Biochemist: The target is the N-terminal part of the Pseudomonas TnsA endonuclease: MPKRSRTSYFTKRGQHFGNLWAVYSCLVDEVLLLSTDRQLAHWLLFLEFSPSVKTFSFKPGAIELAQNPKLTLNYHVEVVPVEGNNELHYLQTEGYTEGFSEKVLAASRFRYKYREFSDNDWTPRRDHILPLLKVTSFLAGCRKQYIPLALRDNAIKYILRIRSGTLRGFLSAFPEFERNLILVTFARLFLERVIFVDFEFSFFSQDTRWSSNEH

The starting design is a 64-residue minibinder: MTLEEAKELVIGWIEHTLEEEPDFFKTDELRDQFYDGLERTKNAETEDEVYDIAVEVNNLYHFN

Co-folded model of the target and the binder:
Amino acid sequence: MPKRSRTSYFTKRGQHFGNLWAVYSCLVDEVLLLSTDRQLAHWLLFLEFSPSVKTFSFKPGAIELAQNPKLTLNYHVEVVPVEGNNELHYLQTEGYTEGFSEKVLAASRFRYKYREFSDNDWTPRRDHILPLLKVTSFLAGCRKQYIPLALRDNAIKYILRIRSGTLRGFLSAFPEFERNLILVTFARLFLERVIFVDFEFSFFSQDTRWSSNEH
Amino acid sequence: MTLEEAKELVIGWIEHTLEEEPDFFKTDELRDQFYDGLERTKNAETEDEVYDIAVEVNNLYHFN
Repeated sequence: MPKRSRTSYFTKRGQHFGNLWAVYSCLVDEVLLLSTDRQLAHWLLFLEFSPSVKTFSFKPGAIELAQNPKLTLNYHVEVVPVEGNNELHYLQTEGYTEGFSEKVLAASRFRYKYREFSDNDWTPRRDHILPLLKVTSFLAGCRKQYIPLALRDNAIKYILRIRSGTLRGFLSAFPEFERNLILVTFARLFLERVIFVDFEFSFFSQDTRWSSNEH
Repeated sequence: MTLEEAKELVIGWIEHTLEEEPDFFKTDELRDQFYDGLERTKNAETEDEVYDIAVEVNNLYHFN
């Protein structure tokens, strides 16, 4: 019997009330109550930090796609991408899907992209989950802090001029402002999609790289 | 999620943890914090209050 891990994203404990993640999503501006480690992994690895995701909802549902024979498409997450059809994500516990091709075709007739995810999608990236969770906590703390207009304007000008760089360079570029305030500004520009940062593969540090999403 | 749904989920989780995971509670302070969170959740009047409490207690559980 596996021991419960306080930092593990793959607990073996039952779902009823034995595992809960209460986390804040800056992307959708609300607390998520995630009842499984699979939901947590999916949120962090495929939703919260994906530049292609506009918004999402962890409201499980079902759509009747056909009658005679009846075909019902169950899903756990609805995703609104920046471009393209809305997506329905099914978070699989098995590793096998019967009728996957039929579900994809039927969903596309209703203008949905049906996607299934399993441990094969999350396990290779398991070591990124807790670092990403810590980044979400930091970003949540930054989202409403006051930023002087002069700092914000100077930061945008810097981003447009340099185009890409490191957090170290960003922090050094505004010596008239406190370091923490510059860091908060960096976080806010990421949340506003002014810059892109790949927090999964560029651990949040002074070596963290950013690039401009602006022209 | 409605206030009632959020309360049921959070209260259920805190009560389950207090009852079924005695090994987690290495100190009386942790147990007291969970009981405090439980009472605050029961007395919460808005969804946002429940969510704030849930995050607080959940962080104690996952990062302690």

How does it sit?

Structural biologist: Every structure and effect here comes from prediction, with no binding measured. The binder's first helix lays Leu9, Trp13 and His16 against target Phe17, Gly18, Leu20 and Leu33. Its third helix rests on target Trp21, Ala22, Val31 and Leu33, hydrogen-bonds to the target backbone, and reaches target Leu133.

Biochemist: What happens with leucine 9 to tryptophan plus glycine 12 to methionine?

Structural biologist: Leu9 lies against target Leu20 and Leu33, while Gly12 grazes target Phe17. The pair is predicted to be very harmful, leaving no reliable binding arrangement. Added bulk may crowd the interface, though neither replacement can be blamed alone.

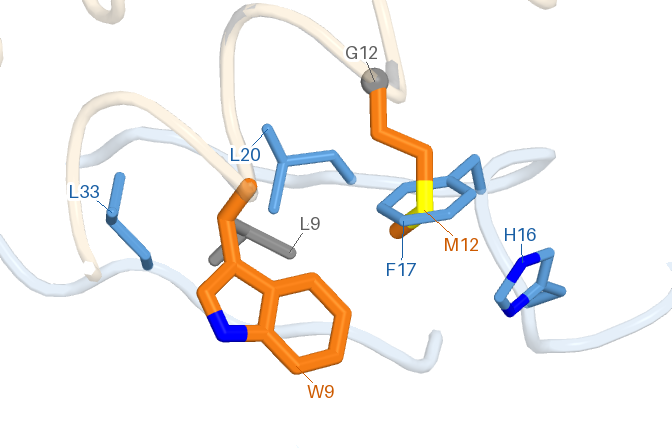
Leucine 9 to tryptophan and glycine 12 to methionine, overlaid on the earlier pose, with old side chains gray, new ones orange, and target Phe17, Leu20 and Leu33 blue. Only one of the repeated predictions is pictured each time, with dashes for its possible hydrogen bonds; only those that persist from model to model count as bonds in the text.

Biochemist: And histidine 62 to leucine?

Structural biologist: His62 hydrogen-bonds to the backbone of target Leu20 and leans on target Trp21. Leucine is expected to reduce affinity sharply. No trustworthy pose emerges, perhaps because leucine supplies neither the hydrogen bond nor a flat ring.

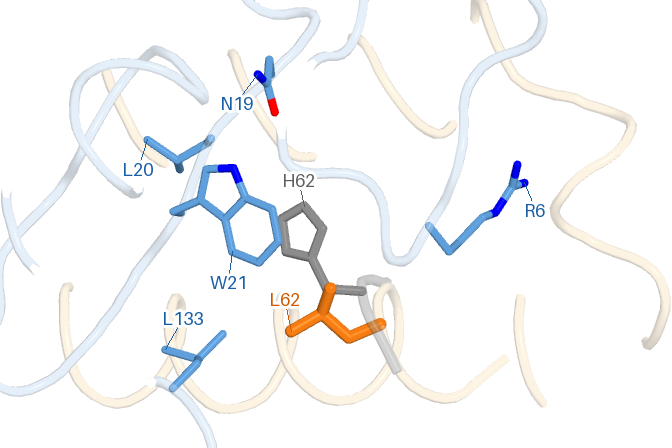
Histidine 62 to leucine, overlaid on the earlier pose, near target Leu20 and Trp21.

Biochemist: What about glutamate 8 to arginine with phenylalanine 63 to valine?

Structural biologist: Glu8 only brushes target Phe17, and Phe63 rests on target Leu133. This variant is predicted to be very harmful, and it cannot be placed with confidence. Valine may be too short to reach the target helix, but the arginine could also contribute.

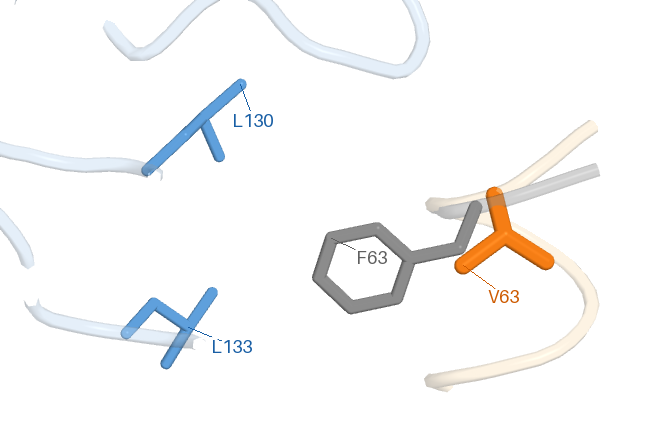
Phenylalanine 63 to valine, overlaid on the earlier pose, near target Leu130 and Leu133.

Biochemist: How does histidine 16 to tyrosine fare?

Structural biologist: The binder's His16 sits against target Phe17 and Gly18. The replacement is predicted to be harmless but no improvement, so the starting design remains the incumbent, the best so far. Tyrosine meets the same residues, suggesting that either ring suits this loop.

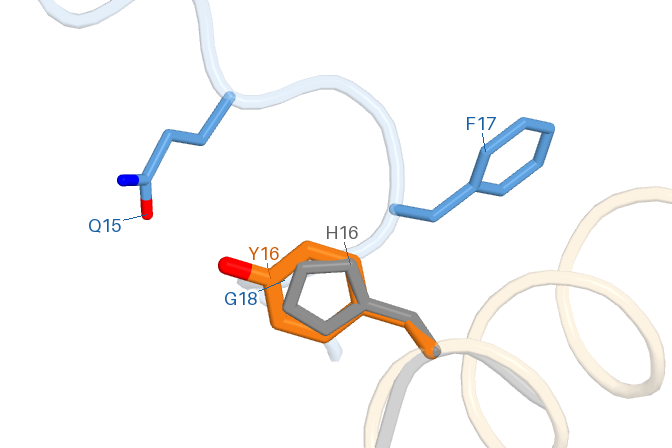
Histidine 16 to tyrosine, with the old binder overlaid on the new pose, near target Phe17 and Gly18.

Biochemist: And valine 55 to leucine?

Structural biologist: Val55, on the third helix, touches target Ala22 and Val31. Leucine is expected to enhance affinity, and this variant becomes the incumbent. Its partners are unchanged, so the longer side chain probably fills the same hydrophobic patch more snugly.

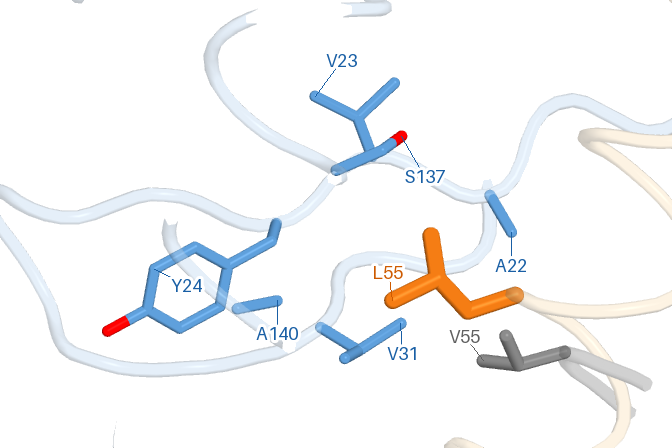
Valine 55 to leucine, beside target Ala22 and Val31.

Biochemist: What does asparagine 58 to methionine do?

Structural biologist: Asn58 hydrogen-bonds to the target backbone at Leu20 and Ala22 and lies against target Trp21 and Ala22. Methionine is predicted to be harmful. It touches all three, and binder Leu9, Val10 and His62 gain contacts with target Ser35, Leu33 and Leu130, respectively. That extra packing apparently cannot repay the lost hydrogen bonds.

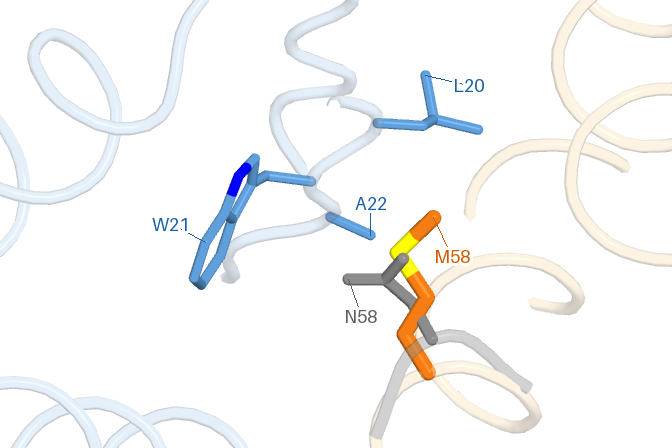
Asparagine 58 to methionine, with target Leu20, Trp21 and Ala22.

Biochemist: And phenylalanine 63 to tyrosine?

Structural biologist: In the incumbent, Phe63 nestles against target Leu130, Leu133 and Lys134. Adding the hydroxyl is expected to reduce affinity. Tyrosine keeps the latter two and hydrogen-bonds to the backbone of Lys134, but leaves Leu130. Nonpolar contact may be worth more here than the new bond.

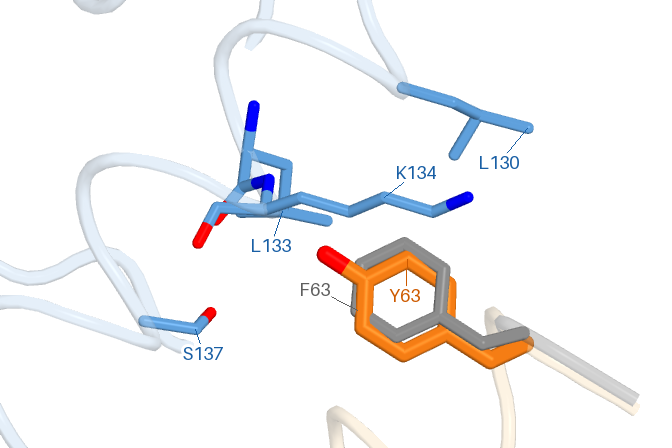
Phenylalanine 63 to tyrosine, with target Leu130, Leu133 and Lys134.

Biochemist: What about aspartate 48 to glutamine?

Structural biologist: Asp48, on the third helix, forms a salt bridge with target Arg6. The replacement is predicted to be helpful and is carried forward. Glutamine gives up the bridge and merely skims target Arg143, while binder Leu9 picks up target Ser35. These contacts do not readily explain the gain.

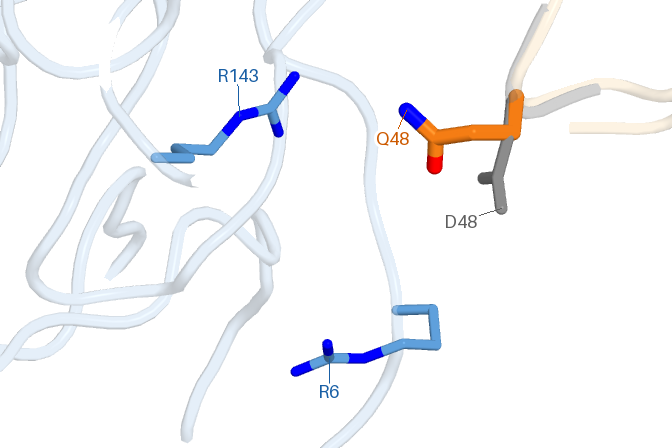
Aspartate 48 to glutamine, with target Arg6 and Arg143.

Biochemist: How about methionine 1 to glutamine together with leucine 55 to phenylalanine?

Structural biologist: Met1, at the binder's tip, lightly touches target Leu33, and Leu55 covers target Ala22 and Val31. Together the replacements are expected to reduce affinity greatly. Gln1 keeps that faint contact, while Phe55 leaves Ala22 and meets target Tyr24, Val31, Ser137 and Ala140. Binder Asp52 also loses a salt bridge with target Arg143. The ring may be too large, although its effect is not isolated.

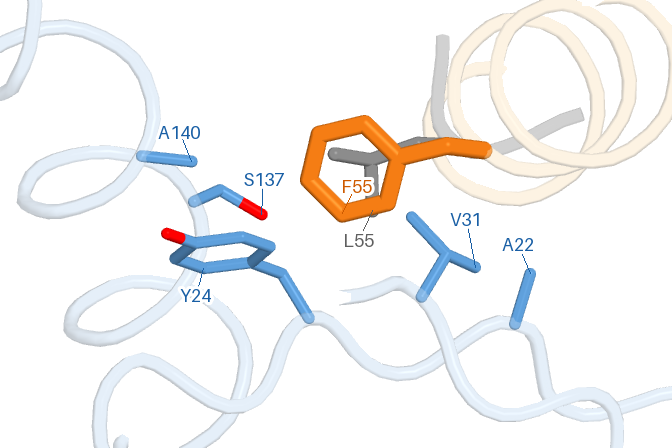
Leucine 55 to phenylalanine, among target Ala22, Tyr24, Val31, Ser137 and Ala140.

Biochemist: And glutamate 8 to aspartate with tyrosine 51 to lysine?

Structural biologist: Glu8 grazes target Phe17, and Tyr51 lies across target Val31 and Leu33. The combination is predicted to be helpful, so both enter the incumbent. Asp8 stays peripheral. Lys51 retains the tyrosine's contacts, adding a salt bridge to target Glu30 and a hydrogen bond to the backbone of Val31. Binder His62 also regains its bond to the backbone of target Leu20. Lysine seems the likelier contributor, though the two changes come together.

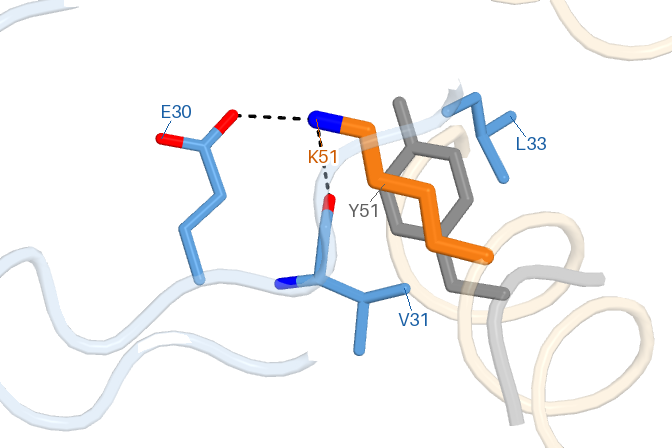
Tyrosine 51 to lysine, beside target Glu30, Val31 and Leu33.

Biochemist: What happens with lysine 51 to phenylalanine?

Structural biologist: Lys51 has those links to target Glu30, Val31 and Leu33, and replacing it is expected to reduce affinity. Phenylalanine preserves the nonpolar contacts but neither polar one, which suggests that lysine's charged tip matters.

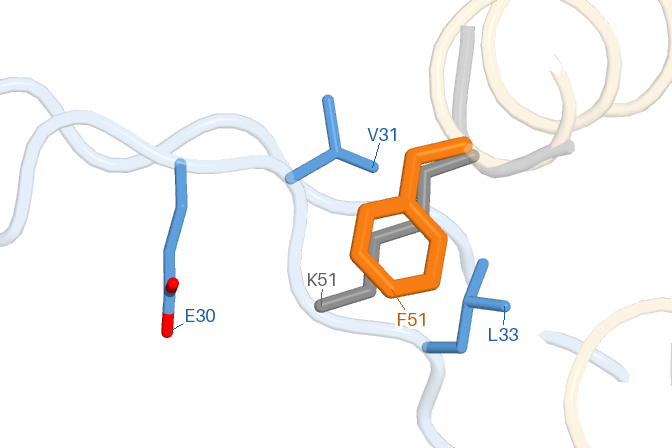
Lysine 51 to phenylalanine, beside target Glu30, Val31 and Leu33.

Biochemist: And aspartate 8 to tyrosine?

Structural biologist: Asp8, on the first helix, hardly reaches target Phe17. Predicted affinity is essentially unchanged, and the incumbent stays. Tyrosine settles against Phe17, but binder Leu9 loses contact with target Leu20, so the effects may cancel.

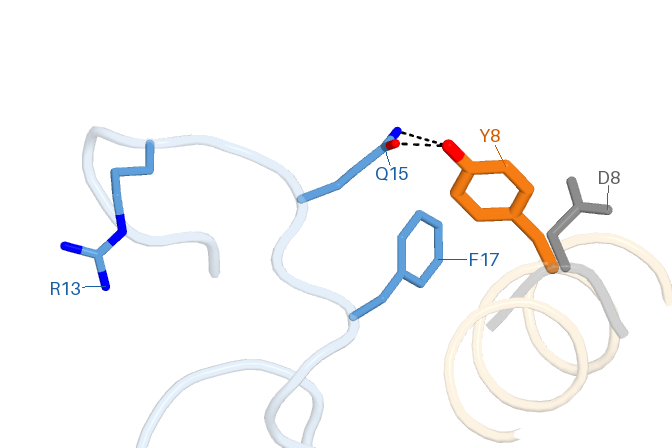
Aspartate 8 to tyrosine, with target Arg13, Gln15 and Phe17.

Biochemist: What about tyrosine 61 to asparagine?

Structural biologist: Tyr61 hydrogen-bonds to target Arg4 in the starting design but has no consistent partner in the incumbent. The replacement is predicted to be harmful. Asparagine finds no stable partner either, and binder His62 loses its bond to the backbone of target Leu20. Tyrosine may help position its neighbor.

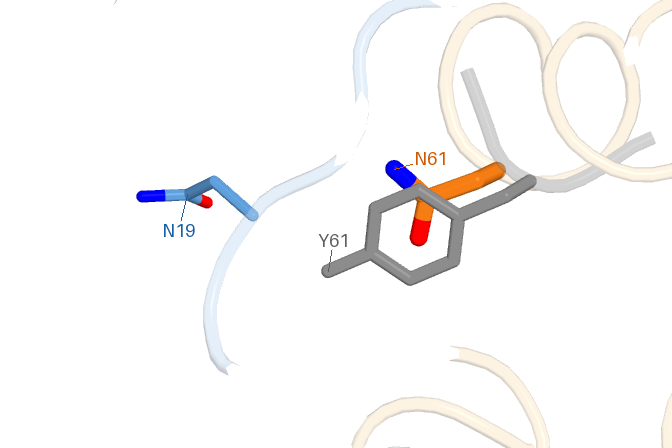
Tyrosine 61 to asparagine, with target Asn19.

Biochemist: How does asparagine 58 to isoleucine fare?

Structural biologist: Asn58 still bonds to the target backbone at Leu20 and Ala22, beside Trp21. Reduced affinity is expected. Isoleucine touches all three, but its side chain cannot hydrogen-bond, and binder His62 loses its backbone bond too. As with methionine, hydrophobic contact seems a poor substitute for pairing with polar backbone groups.

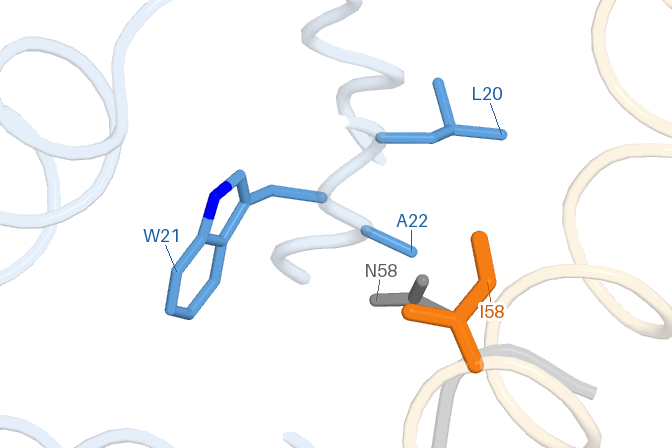
Asparagine 58 to isoleucine, with target Leu20, Trp21 and Ala22.

Biochemist: And tryptophan 13 to isoleucine?

Structural biologist: Trp13, on the first helix, presses on target Leu20. This variant is predicted to be very harmful. Ile13 still touches Leu20, as binder Val57 and Asn58 now do, and binder Tyr61 meets target Asn19. However, Leu20 loses its contact with binder Leu9 and its backbone bond to Asn58. The large ring probably holds this target loop in a favorable position.

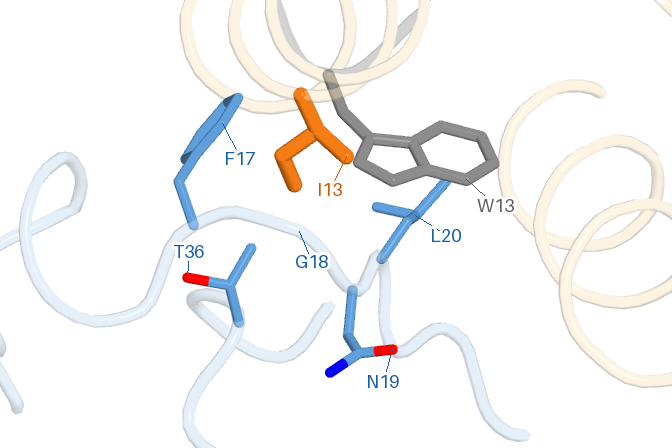
Tryptophan 13 to isoleucine, with target Phe17, Asn19 and Leu20.

Biochemist: Which design comes out best overall?

Structural biologist: It combines glutamate 8 to aspartate, aspartate 48 to glutamine, tyrosine 51 to lysine and valine 55 to leucine. Its interface is confidently modelled, and together these replacements are expected to enhance affinity greatly over the start. Its sequence is: MTLEEAKDLVIGWIEHTLEEEPDFFKTDELRDQFYDGLERTKNAETEQEVKDIALEVNNLYHFN

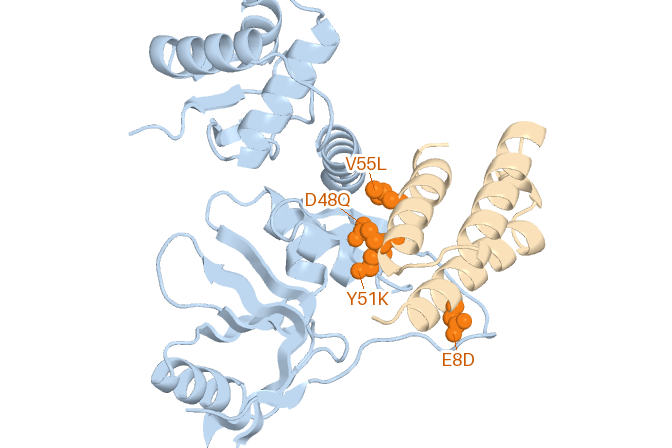
The whole final complex, with the target pale blue, the binder pale orange, and side chains that differ from the start as orange spheres.

Biochemist: So what does this target want from a binder?

Structural biologist: The predictions favor backbone hydrogen bonds flanked by well-fitted hydrophobic groups. Binder Asn58 and His62 supply the bonds along the target stretch from Leu20 to Ala22, with Tyr61 perhaps in support. Leu9 and the large Trp13 cover target Leu20, a medium-sized Leu55 suits target Ala22 and Val31, and a nonpolar Phe63 meets the target helix around Leu133. At binder position 51, lysine offers both packing and a charge complementary to target Glu30. Glutamine is preferred to aspartate at 48 for unclear reasons, while 8 and 16 tolerate tyrosine.

The predictions argue against making binder positions 58 or 62 aliphatic, shrinking 13 or 61, or adding a hydroxyl at 63. Much greater bulk at 9, 12 or 55 is also suspect, though that evidence comes only from paired replacements.